The target is a SnoaL-like protein from Ilumatobacter fluminis.

Target sequence: MSIDLDRLRAELHASHELGDRRRYGELMAEHWGPSVTVMHEPANPNDKSLTVDEMLEARRRTEERMKTNMPDARYVRIYSRVIANVIYLMFDRVGTSSDGDEVVTPICTRITIEDDRISQVVFNIAPDN

Starting nanobody, numbered sequentially along the chain: QVQLVESGGGLVQPRGSLRLSCAASGFTSDVILFSWYRQAPGKEREMVSTIVASSGSTNYSDSVKGRFTISRDNAKNTVYLHMNSLKPEDTAVYYCNAYKPSGKPWGQGTQVTVSS

Folding the sequences together gives this model.
Amino acid sequence: MSIDLDRLRAELHASHELGDRRRYGELMAEHWGPSVTVMHEPANPNDKSLTVDEMLEARRRTEERMKTNMPDARYVRIYSRVIANVIYLMFDRVGTSSDGDEVVTPICTRITIEDDRISQVVFNIAPDN
Amino acid sequence: QVQLVESGGGLVQPRGSLRLSCAASGFTSDVILFSWYRQAPGKEREMVSTIVASSGSTNYSDSVKGRFTISRDNAKNTVYLHMNSLKPEDTAVYYCNAYKPSGKPWGQGTQVTVSS
Repeated sequence: MSIDLDRLRAELHASHELGDRRRYGELMAEHWGPSVTVMHEPANPNDKSLTVDEMLEARRRTEERMKTNMPDARYVRIYSRVIANVIYLMFDRVGTSSDGDEVVTPICTRITIEDDRISQVVFNIAPDN
Repeated sequence: QVQLVESGGGLVQPRGSLRLSCAASGFTSDVILFSWYRQAPGKEREMVSTIVASSGSTNYSDSVKGRFTISRDNAKNTVYLHMNSLKPEDTAVYYCNAYKPSGKPWGQGTQVTVSS
């Protein structure tokens, strides 16, 4: 079945607007390739390819840390588009640090589709302040 | 909560076939991924196969590709692992696992022994 990139973009966008972590994870799992390169910018020398079960576990661990460290975290200023075979999803993560300060973290996620499945995900994210 | 019960393990000759079943009960509508893992004595538990609950999309480890098939019967709420061309190296306890946002429940496991 041929993937509809704009539909996937729209569903990923909506999952962020709704804060629907389950729906986001489901969408990523549905389209996840056999081994997907997950990278950060700037590049981490140990950036790693993940299978779908490894991706879901990594997301679970991150979400548990966020629930502890920034339970009011939310996504705002969400923008997305498709350029060629890449879905760009940009947003701010906003929440309160343990010190009581408001923290705004701009994030861009780039999702590359090859052979009708996700082949690469790149996170461009500001360093922790 | 989800409970998982594996069955269908046993003793089988090399090049034989076996079908494992994982009966899921409880609230499964939020399960994202069902998986089979296996653990041989003295080894770490390793992923064998996965199936996405919503789409049926599958993945396999390199060691089982072409020999094993994962499937799901939604009406019976059961996940299967069809194992063909079995080798002594496939001897392990096989575990069913469900991934959900709230947790990652496991079954108790079923022993598969491939004798020479």

All structures and changes in binding described here are computed predictions, not laboratory measurements.

Q: What does S54H/S57R/P101L do to the starting nanobody?

A: In the binder's CDR2, Ser54 lies against target Glu26 and hydrogen-bonds to Glu30, while Ser57 hydrogen-bonds to target Arg117. Pro101 in CDR3 rests on target Arg22. The mutations are predicted to strengthen binding, so this becomes the parent sequence for the next round. His54 keeps only the Glu26 contact, Arg57 forms a salt bridge with Glu30 despite lying against the like-charged Arg117, and binder Asn59 gains a hydrogen bond to Arg117. Leu101 reaches both target Arg21 and Arg22, probably covering their hydrocarbon stems. Any of these could contribute.

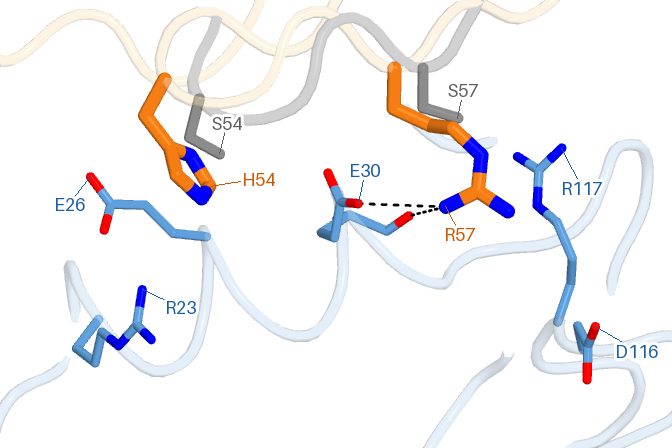
S57R and S54H near target Glu26, Glu30 and Arg117, with old side chains gray, new ones orange and target residues blue. These views use one predicted model apiece and draw its polar contacts as dashes; the text goes by what most predictions agree on, which may be fewer bonds.

Q: How does I32V/L33Y in CDR1 fare?

A: Binder Ile32 touches target Arg22, Glu26 and Leu56, and its neighbor Leu33 sits against target Val52, Asp53 and Leu56. Predicted binding is much weaker, and the parent sequence stays. No reliable binding pose emerges. Valine may underfill its space, or tyrosine may crowd this largely nonpolar patch.

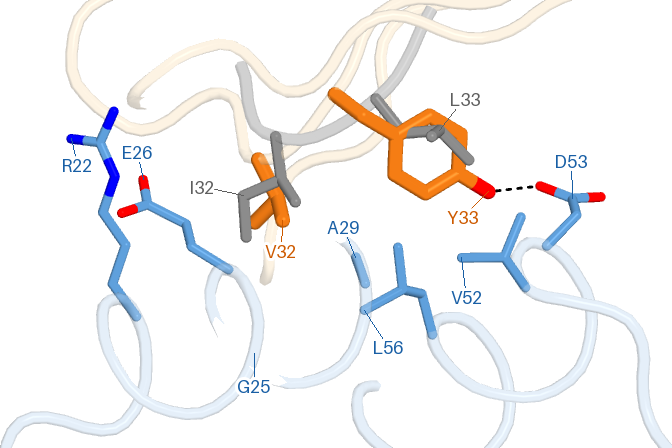
L33Y and I32V with target Arg22, Glu26, Val52, Asp53 and Leu56.

Q: What happens with L33R/T50V?

A: Binder Leu33 shares target Val52 with Thr50 of CDR2 and also contacts target Asp53 and Leu56. The predicted effect is strongly negative, and the pair is dropped. The nanobody cannot be placed with confidence. Although arginine could in principle pair with Asp53, it would bring a charge against nonpolar side chains; losing the threonine hydroxyl may also matter.

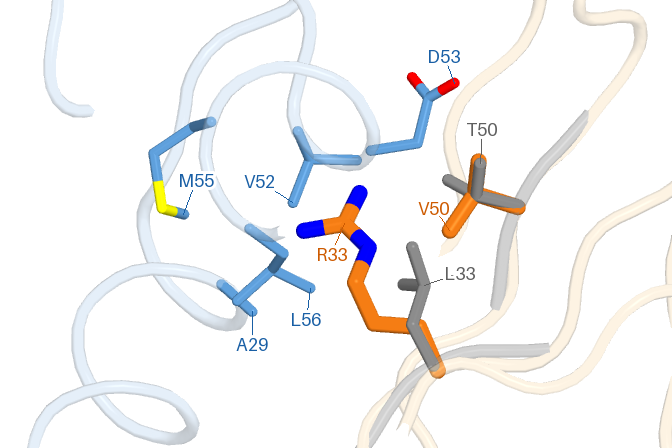
L33R and T50V, overlaid on the parent's pose, near target Val52, Asp53 and Leu56.

Q: What comes of R57T/Y99I?

A: Binder Arg57 pairs with target Glu30 but lies close to target Arg117. Tyr99 in CDR3 contacts target Leu56 and Arg60 and hydrogen-bonds to the Leu56 backbone. These mutations are predicted to boost binding, and both join the parent sequence. Thr57 hydrogen-bonds to the Glu30 backbone, while Ile99 settles against target Asp53 and Leu56. Relief of charge repulsion or a snugger nonpolar fit may outweigh the lost salt bridge and tyrosine hydrogen bond.

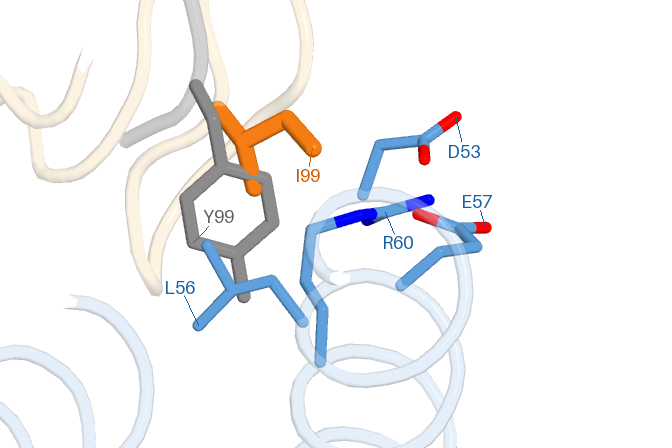
Y99I with target Asp53, Leu56, Glu57 and Arg60.

Q: Where does I32F/L33F/K104R lead?

A: Binder Ile32 and Leu33 both touch target Leu56, while Lys104 in CDR3 forms a salt bridge with target Glu57 and lies along Arg60. The combination is predicted to weaken binding sharply and is not kept. It yields no dependable pose. Since position 104 stays positive, two bulky rings in place of aliphatic side chains seem the likelier cause.

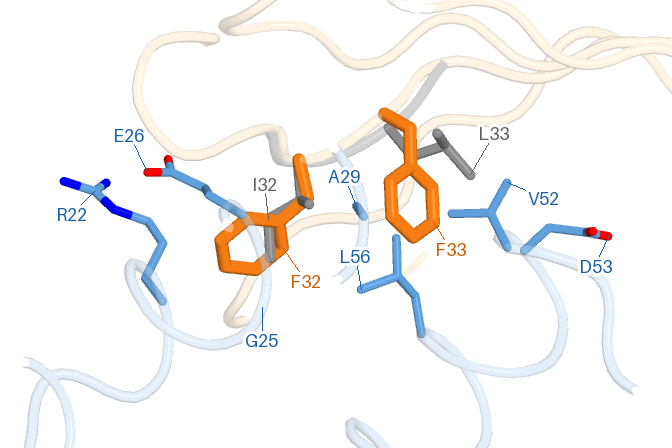
L33F and I32F, superimposed on the parent's pose, near target Glu26, Val52 and Leu56.

Q: And the polar substitutions I32T/L33Q?

A: The binder's Ile32 and Leu33 together cover a target surface that includes Glu26, Val52 and Leu56. Predicted binding is far weaker, so both stay. The arrangement of the complex becomes uncertain. Polar groups would give up water here, perhaps without finding hydrogen-bond partners to compensate.

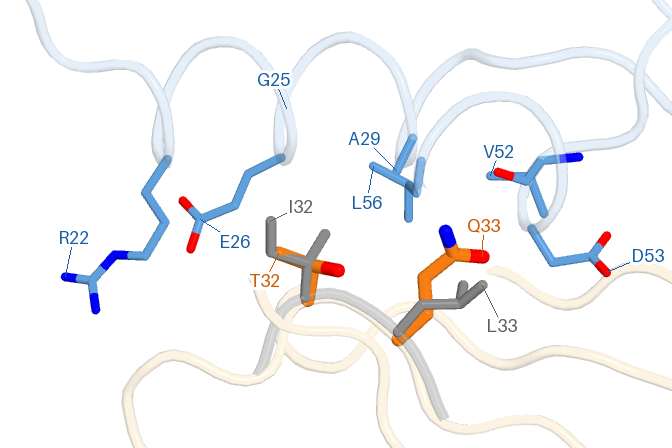
I32T and L33Q, laid onto the parent's pose, beside target Glu26, Val52, Asp53 and Leu56.

Q: What is the effect of D30P/L33M?

A: Binder Asp30 in CDR1 leans on target Arg22, and Leu33 contacts target Val52, Asp53 and Leu56. The pair is predicted to diminish binding greatly and is discarded. No trustworthy pose is found. Methionine is a mild substitute but lacks leucine's branched shape, and proline could distort the loop while removing a negative charge near Arg22.

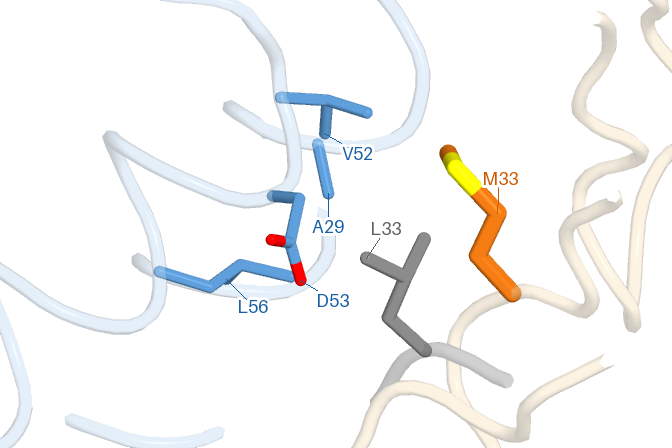
L33M with target Ala29, Val52, Asp53 and Leu56.

Q: How does H54R/I99F/K104T compare with the parent sequence?

A: Binder His54 touches target Glu26, Ile99 touches target Asp53 and Leu56, and Lys104 pairs with target Glu57 beside Arg60. Predicted binding is essentially unchanged, and the parent sequence is retained. Arg54 gains a salt bridge to Glu26 but approaches the positive target Arg23. Phe99 lies against Leu56, Glu57 and Arg60, while Thr104 only grazes the latter two. Gains and losses may cancel.

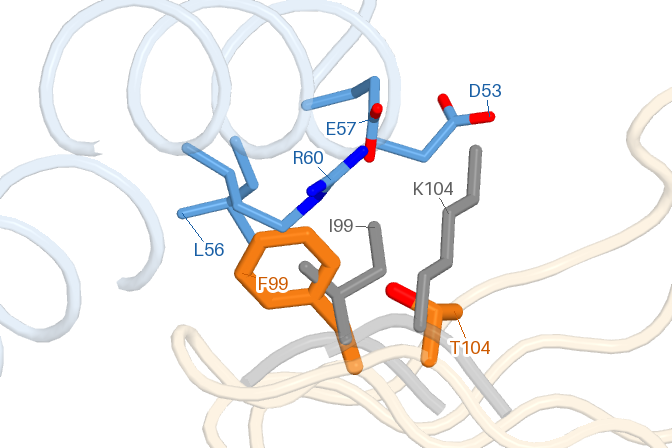
I99F and K104T with target Asp53, Leu56, Glu57 and Arg60.

Q: What does I32V/S55P bring?

A: Binder Ile32 meets target Arg22, Glu26 and Leu56, and Ser55 in CDR2 rests against target Glu30. The predicted effect is heavily negative, and neither mutation is adopted. There is no credible pose to inspect. Both variants carrying I32V have fared this way, suggesting that valine is too short, although proline could independently bend CDR2.

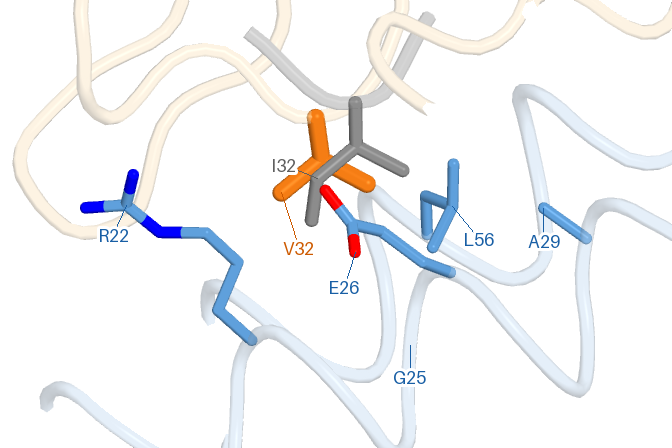
I32V with target Arg22, Glu26 and Leu56.

Q: How does S29V/L101K turn out?

A: Binder Ser29 in CDR1 just brushes target Arg22, whereas Leu101 lies against both target Arg21 and Arg22. The mutations are predicted to weaken binding substantially, leaving the parent sequence in place. Val29 makes a backbone hydrogen bond to Arg22, but Lys101 leaves both arginines and only skims target Arg60 and Glu63. Binder Ile32 also loses its Arg22 contact. Repulsion between the lysine and the arginine pair is a plausible cause.

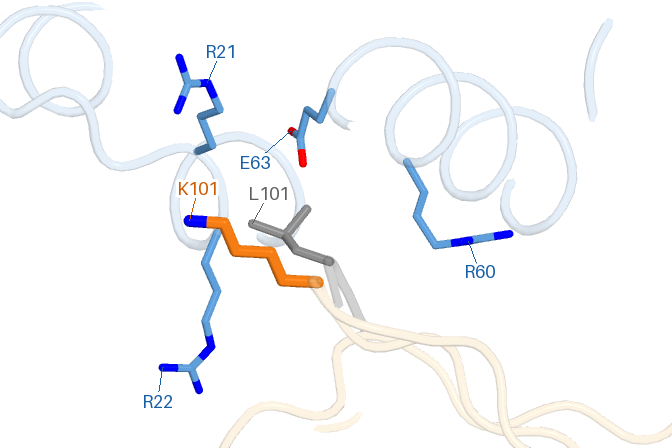
L101K with target Arg21, Arg22, Arg60 and Glu63.

Q: What follows from L33T/S35L/T50D?

A: Binder Leu33 and Thr50 both contact target Val52 and Asp53, with Leu33 also reaching target Leu56. Binder Ser35 in CDR1 is only marginally in touch with Asp53. Predicted binding is much weaker, and the set is dropped. No pose is well supported. Aspartate at 50 would face the like-charged Asp53, threonine at 33 offers less nonpolar surface, and leucine at 35 may crowd its neighbors.

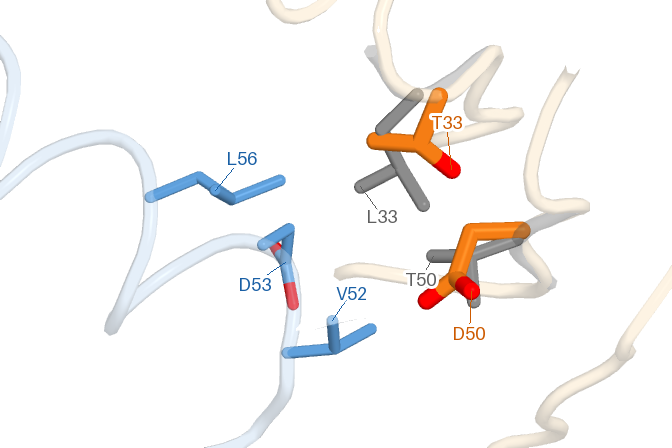
L33T and T50D, placed on the parent's pose, near target Val52, Asp53 and Leu56.

Q: What about T58F/G103E?

A: Binder Thr58 in CDR2 scarcely touches target Arg117, and Gly103 in CDR3 scarcely touches target Arg60. The pair is predicted to diminish binding and is not carried forward. Phe58 and Glu103 remain just as peripheral, with no salt bridge to Arg60, while the binder's framework Met47 loses contact with target Asp53. A small shift in the binder is possible, but the contacts give no clear explanation.

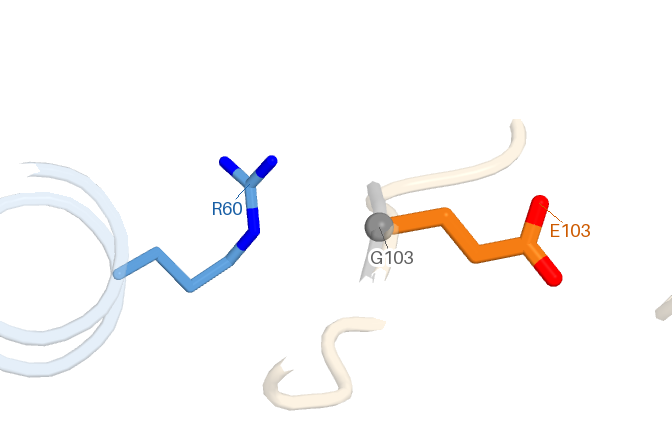
G103E beside target Arg60.

Q: What is the result of I32L/K104R?

A: Binder Ile32 contacts target Arg22, Glu26 and Leu56, while Lys104 pairs with target Glu57 and lies along Arg60. Predicted binding is stronger, making this the new parent sequence. Leu32 keeps Glu26 and Leu56 but releases Arg22. Arg104 gives up Arg60 and now lies against Glu57 as well as forming the salt bridge, and binder His54 gains contact with target Glu30. Leucine's different branching or arginine's broader charged group may improve the fit; this round cannot separate them.

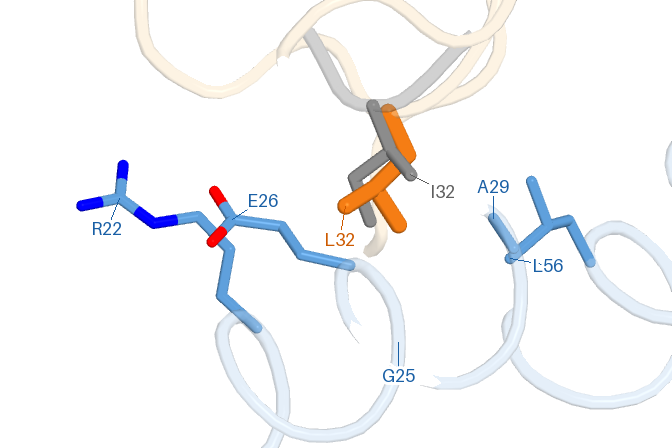
I32L with target Arg22, Glu26 and Leu56.

Q: How does H54F/R104K play out?

A: Binder His54 now touches target Glu26 and Glu30 and hydrogen-bonds to the latter, while Arg104 forms its salt bridge with target Glu57. The predicted effect is large and negative, so both residues stay. Phe54 lies against target Arg23 and Glu26, having lost Glu30, and Lys104 hardly reaches Glu57 or Arg60. Lysine served in earlier parents, which suggests that a ring unable to hydrogen-bond to the glutamates accounts for part of the loss.

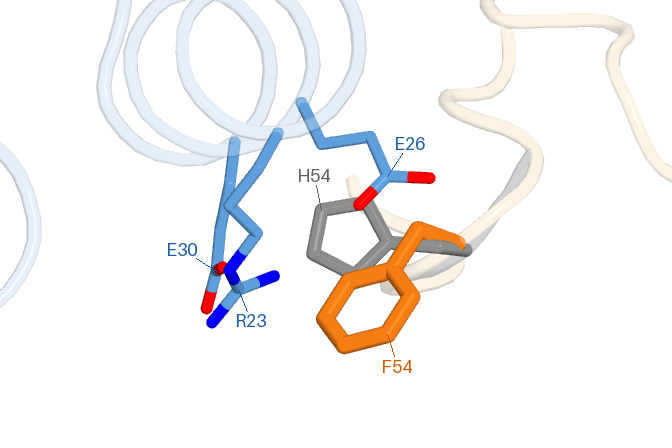
H54F with target Arg23, Glu26 and Glu30.

Q: What do the tyrosines of V52Y/G103Y do?

A: The binder's Val52 in CDR2 sits against target Ala29, and its Gly103 lightly touches target Arg60. These mutations are predicted to weaken binding severely and are set aside. The binder's placement is no longer reliable. Close packing against a small alanine may leave no room for a ring, and replacing glycine could also strain CDR3.

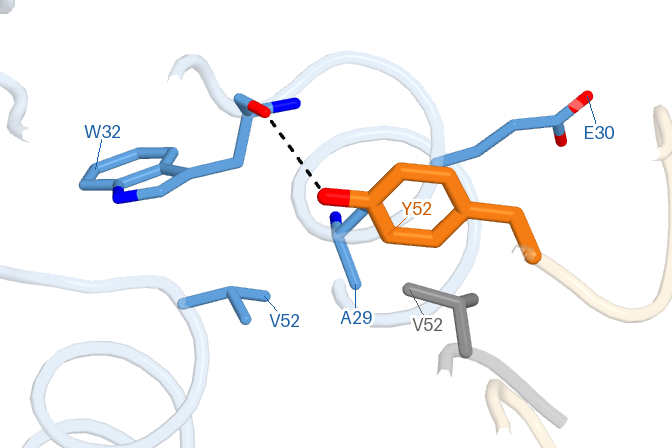
V52Y with target Ala29, Glu30, Trp32 and Val52.

Q: Does G103E/R104S change anything?

A: Binder Gly103 lies at the edge of target Arg60, and Arg104 is paired with target Glu57. The predicted effect is about neutral, and the parent sequence stands. Glu103 again makes only glancing contact with Arg60, while Ser104 hydrogen-bonds to Glu57 and rests against Arg60. That hydrogen bond may substitute for the salt bridge, so a positive charge at 104 appears dispensable here.

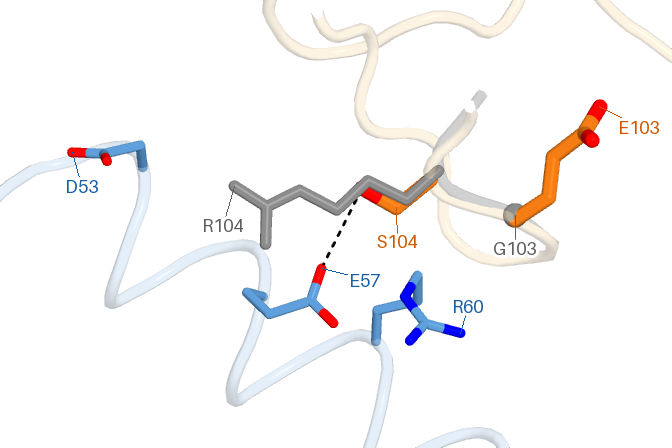
R104S and G103E with target Asp53, Glu57 and Arg60.

Q: What happens under S29Y/T50Y?

A: Binder Ser29 makes slight contact with target Arg22, whereas Thr50 fits against target Val52 and Asp53. The pair is predicted to diminish binding drastically and is not retained. No convincing pose results. Position 50 is the more closely engaged, so crowding by tyrosine there is the likelier cause.

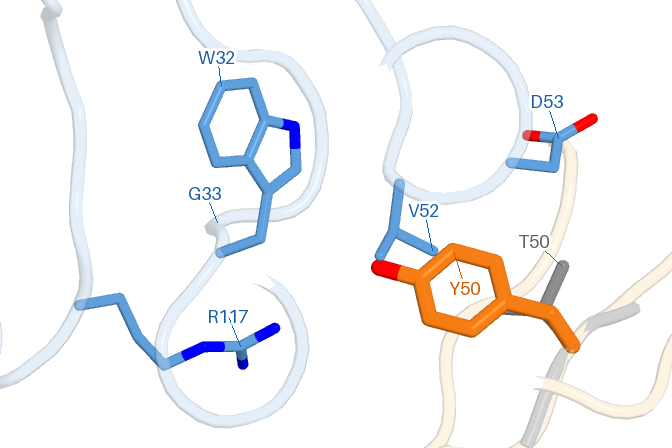
T50Y, overlaid on the parent's pose, near target Trp32, Val52, Asp53 and Arg117.

Q: How does S29W/S35G fare?

A: Binder Ser29 and Ser35 only graze target Arg22 and Asp53, respectively. Predicted binding stays about the same, so the parent sequence is kept. Trp29 lies against Arg22, Gly35 makes no lasting target contact, and binder Thr50 loses touch with target Val52. The gain may offset the losses, and position 29 seems to have room for a large ring.

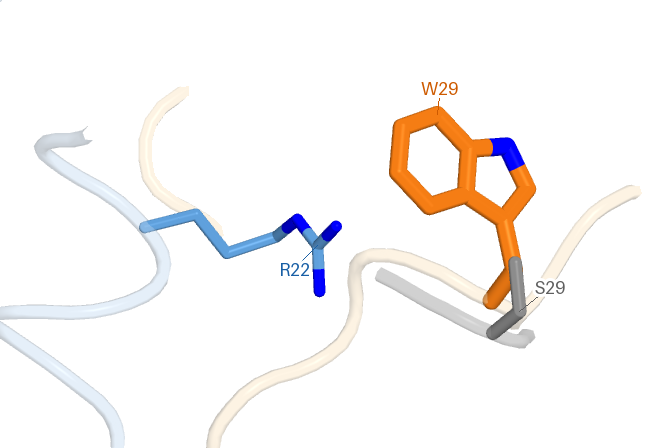
S29W beside target Arg22.

The best design overall comes from round 13 and differs from the start by I32L/S54H/S57T/Y99I/P101L/K104R. Its predicted binding is much stronger, and its interface is modelled with confidence.

Final sequence: QVQLVESGGGLVQPRGSLRLSCAASGFTSDVLLFSWYRQAPGKEREMVSTIVAHSGTTNYSDSVKGRFTISRDNAKNTVYLHMNSLKPEDTAVYYCNAIKLSGRPWGQGTQVTVSS

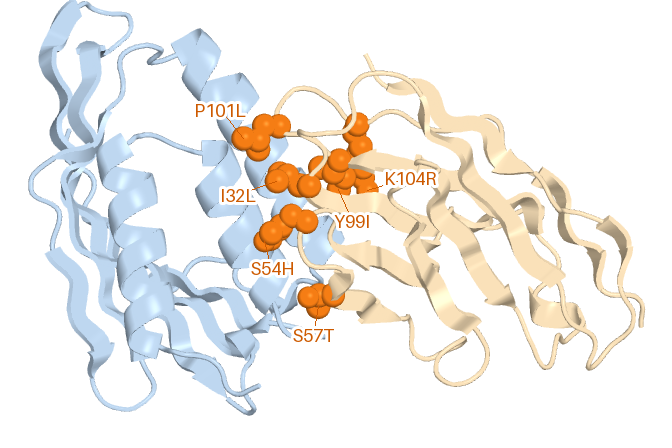
The whole final complex, with the target pale blue, the binder pale orange and side chains that differ from the start as orange spheres.

Q: What does this target want from a binder?

A: The predictions favor medium-sized aliphatic side chains around target Leu56, supplied by binder Leu32, Leu33 and Ile99, though phenylalanine at 99 appears tolerated. Every variant replacing Leu33 loses a dependable pose, although each carries other mutations too. Nearby, the favored design keeps binder Thr50 compact against target Val52 and Asp53, binder Val52 against target Ala29, and framework Tyr37 hydrogen-bonded to Asp53.

Around this core, the predictions favor hydrogen-bonding partners for the target's charged residues: binder His54 and Thr57 at target Glu30, binder Asn59 at target Arg117, and arginine or serine at binder position 104 facing target Glu57. Target Arg21 and Arg22 appear best served by the nonpolar binder Leu101, with binder Asp30 alongside Arg22.

With mutations always made in combination, the cautions are inferences. The predictions disfavor shortened, polar or aromatic residues at binder positions 32 and 33, rings at 50 and 52, phenylalanine at 54, and proline at 30 or 55. They also argue against placing like charges together, such as lysine at 101 by the target's arginine pair or aspartate at 50 by its Asp53.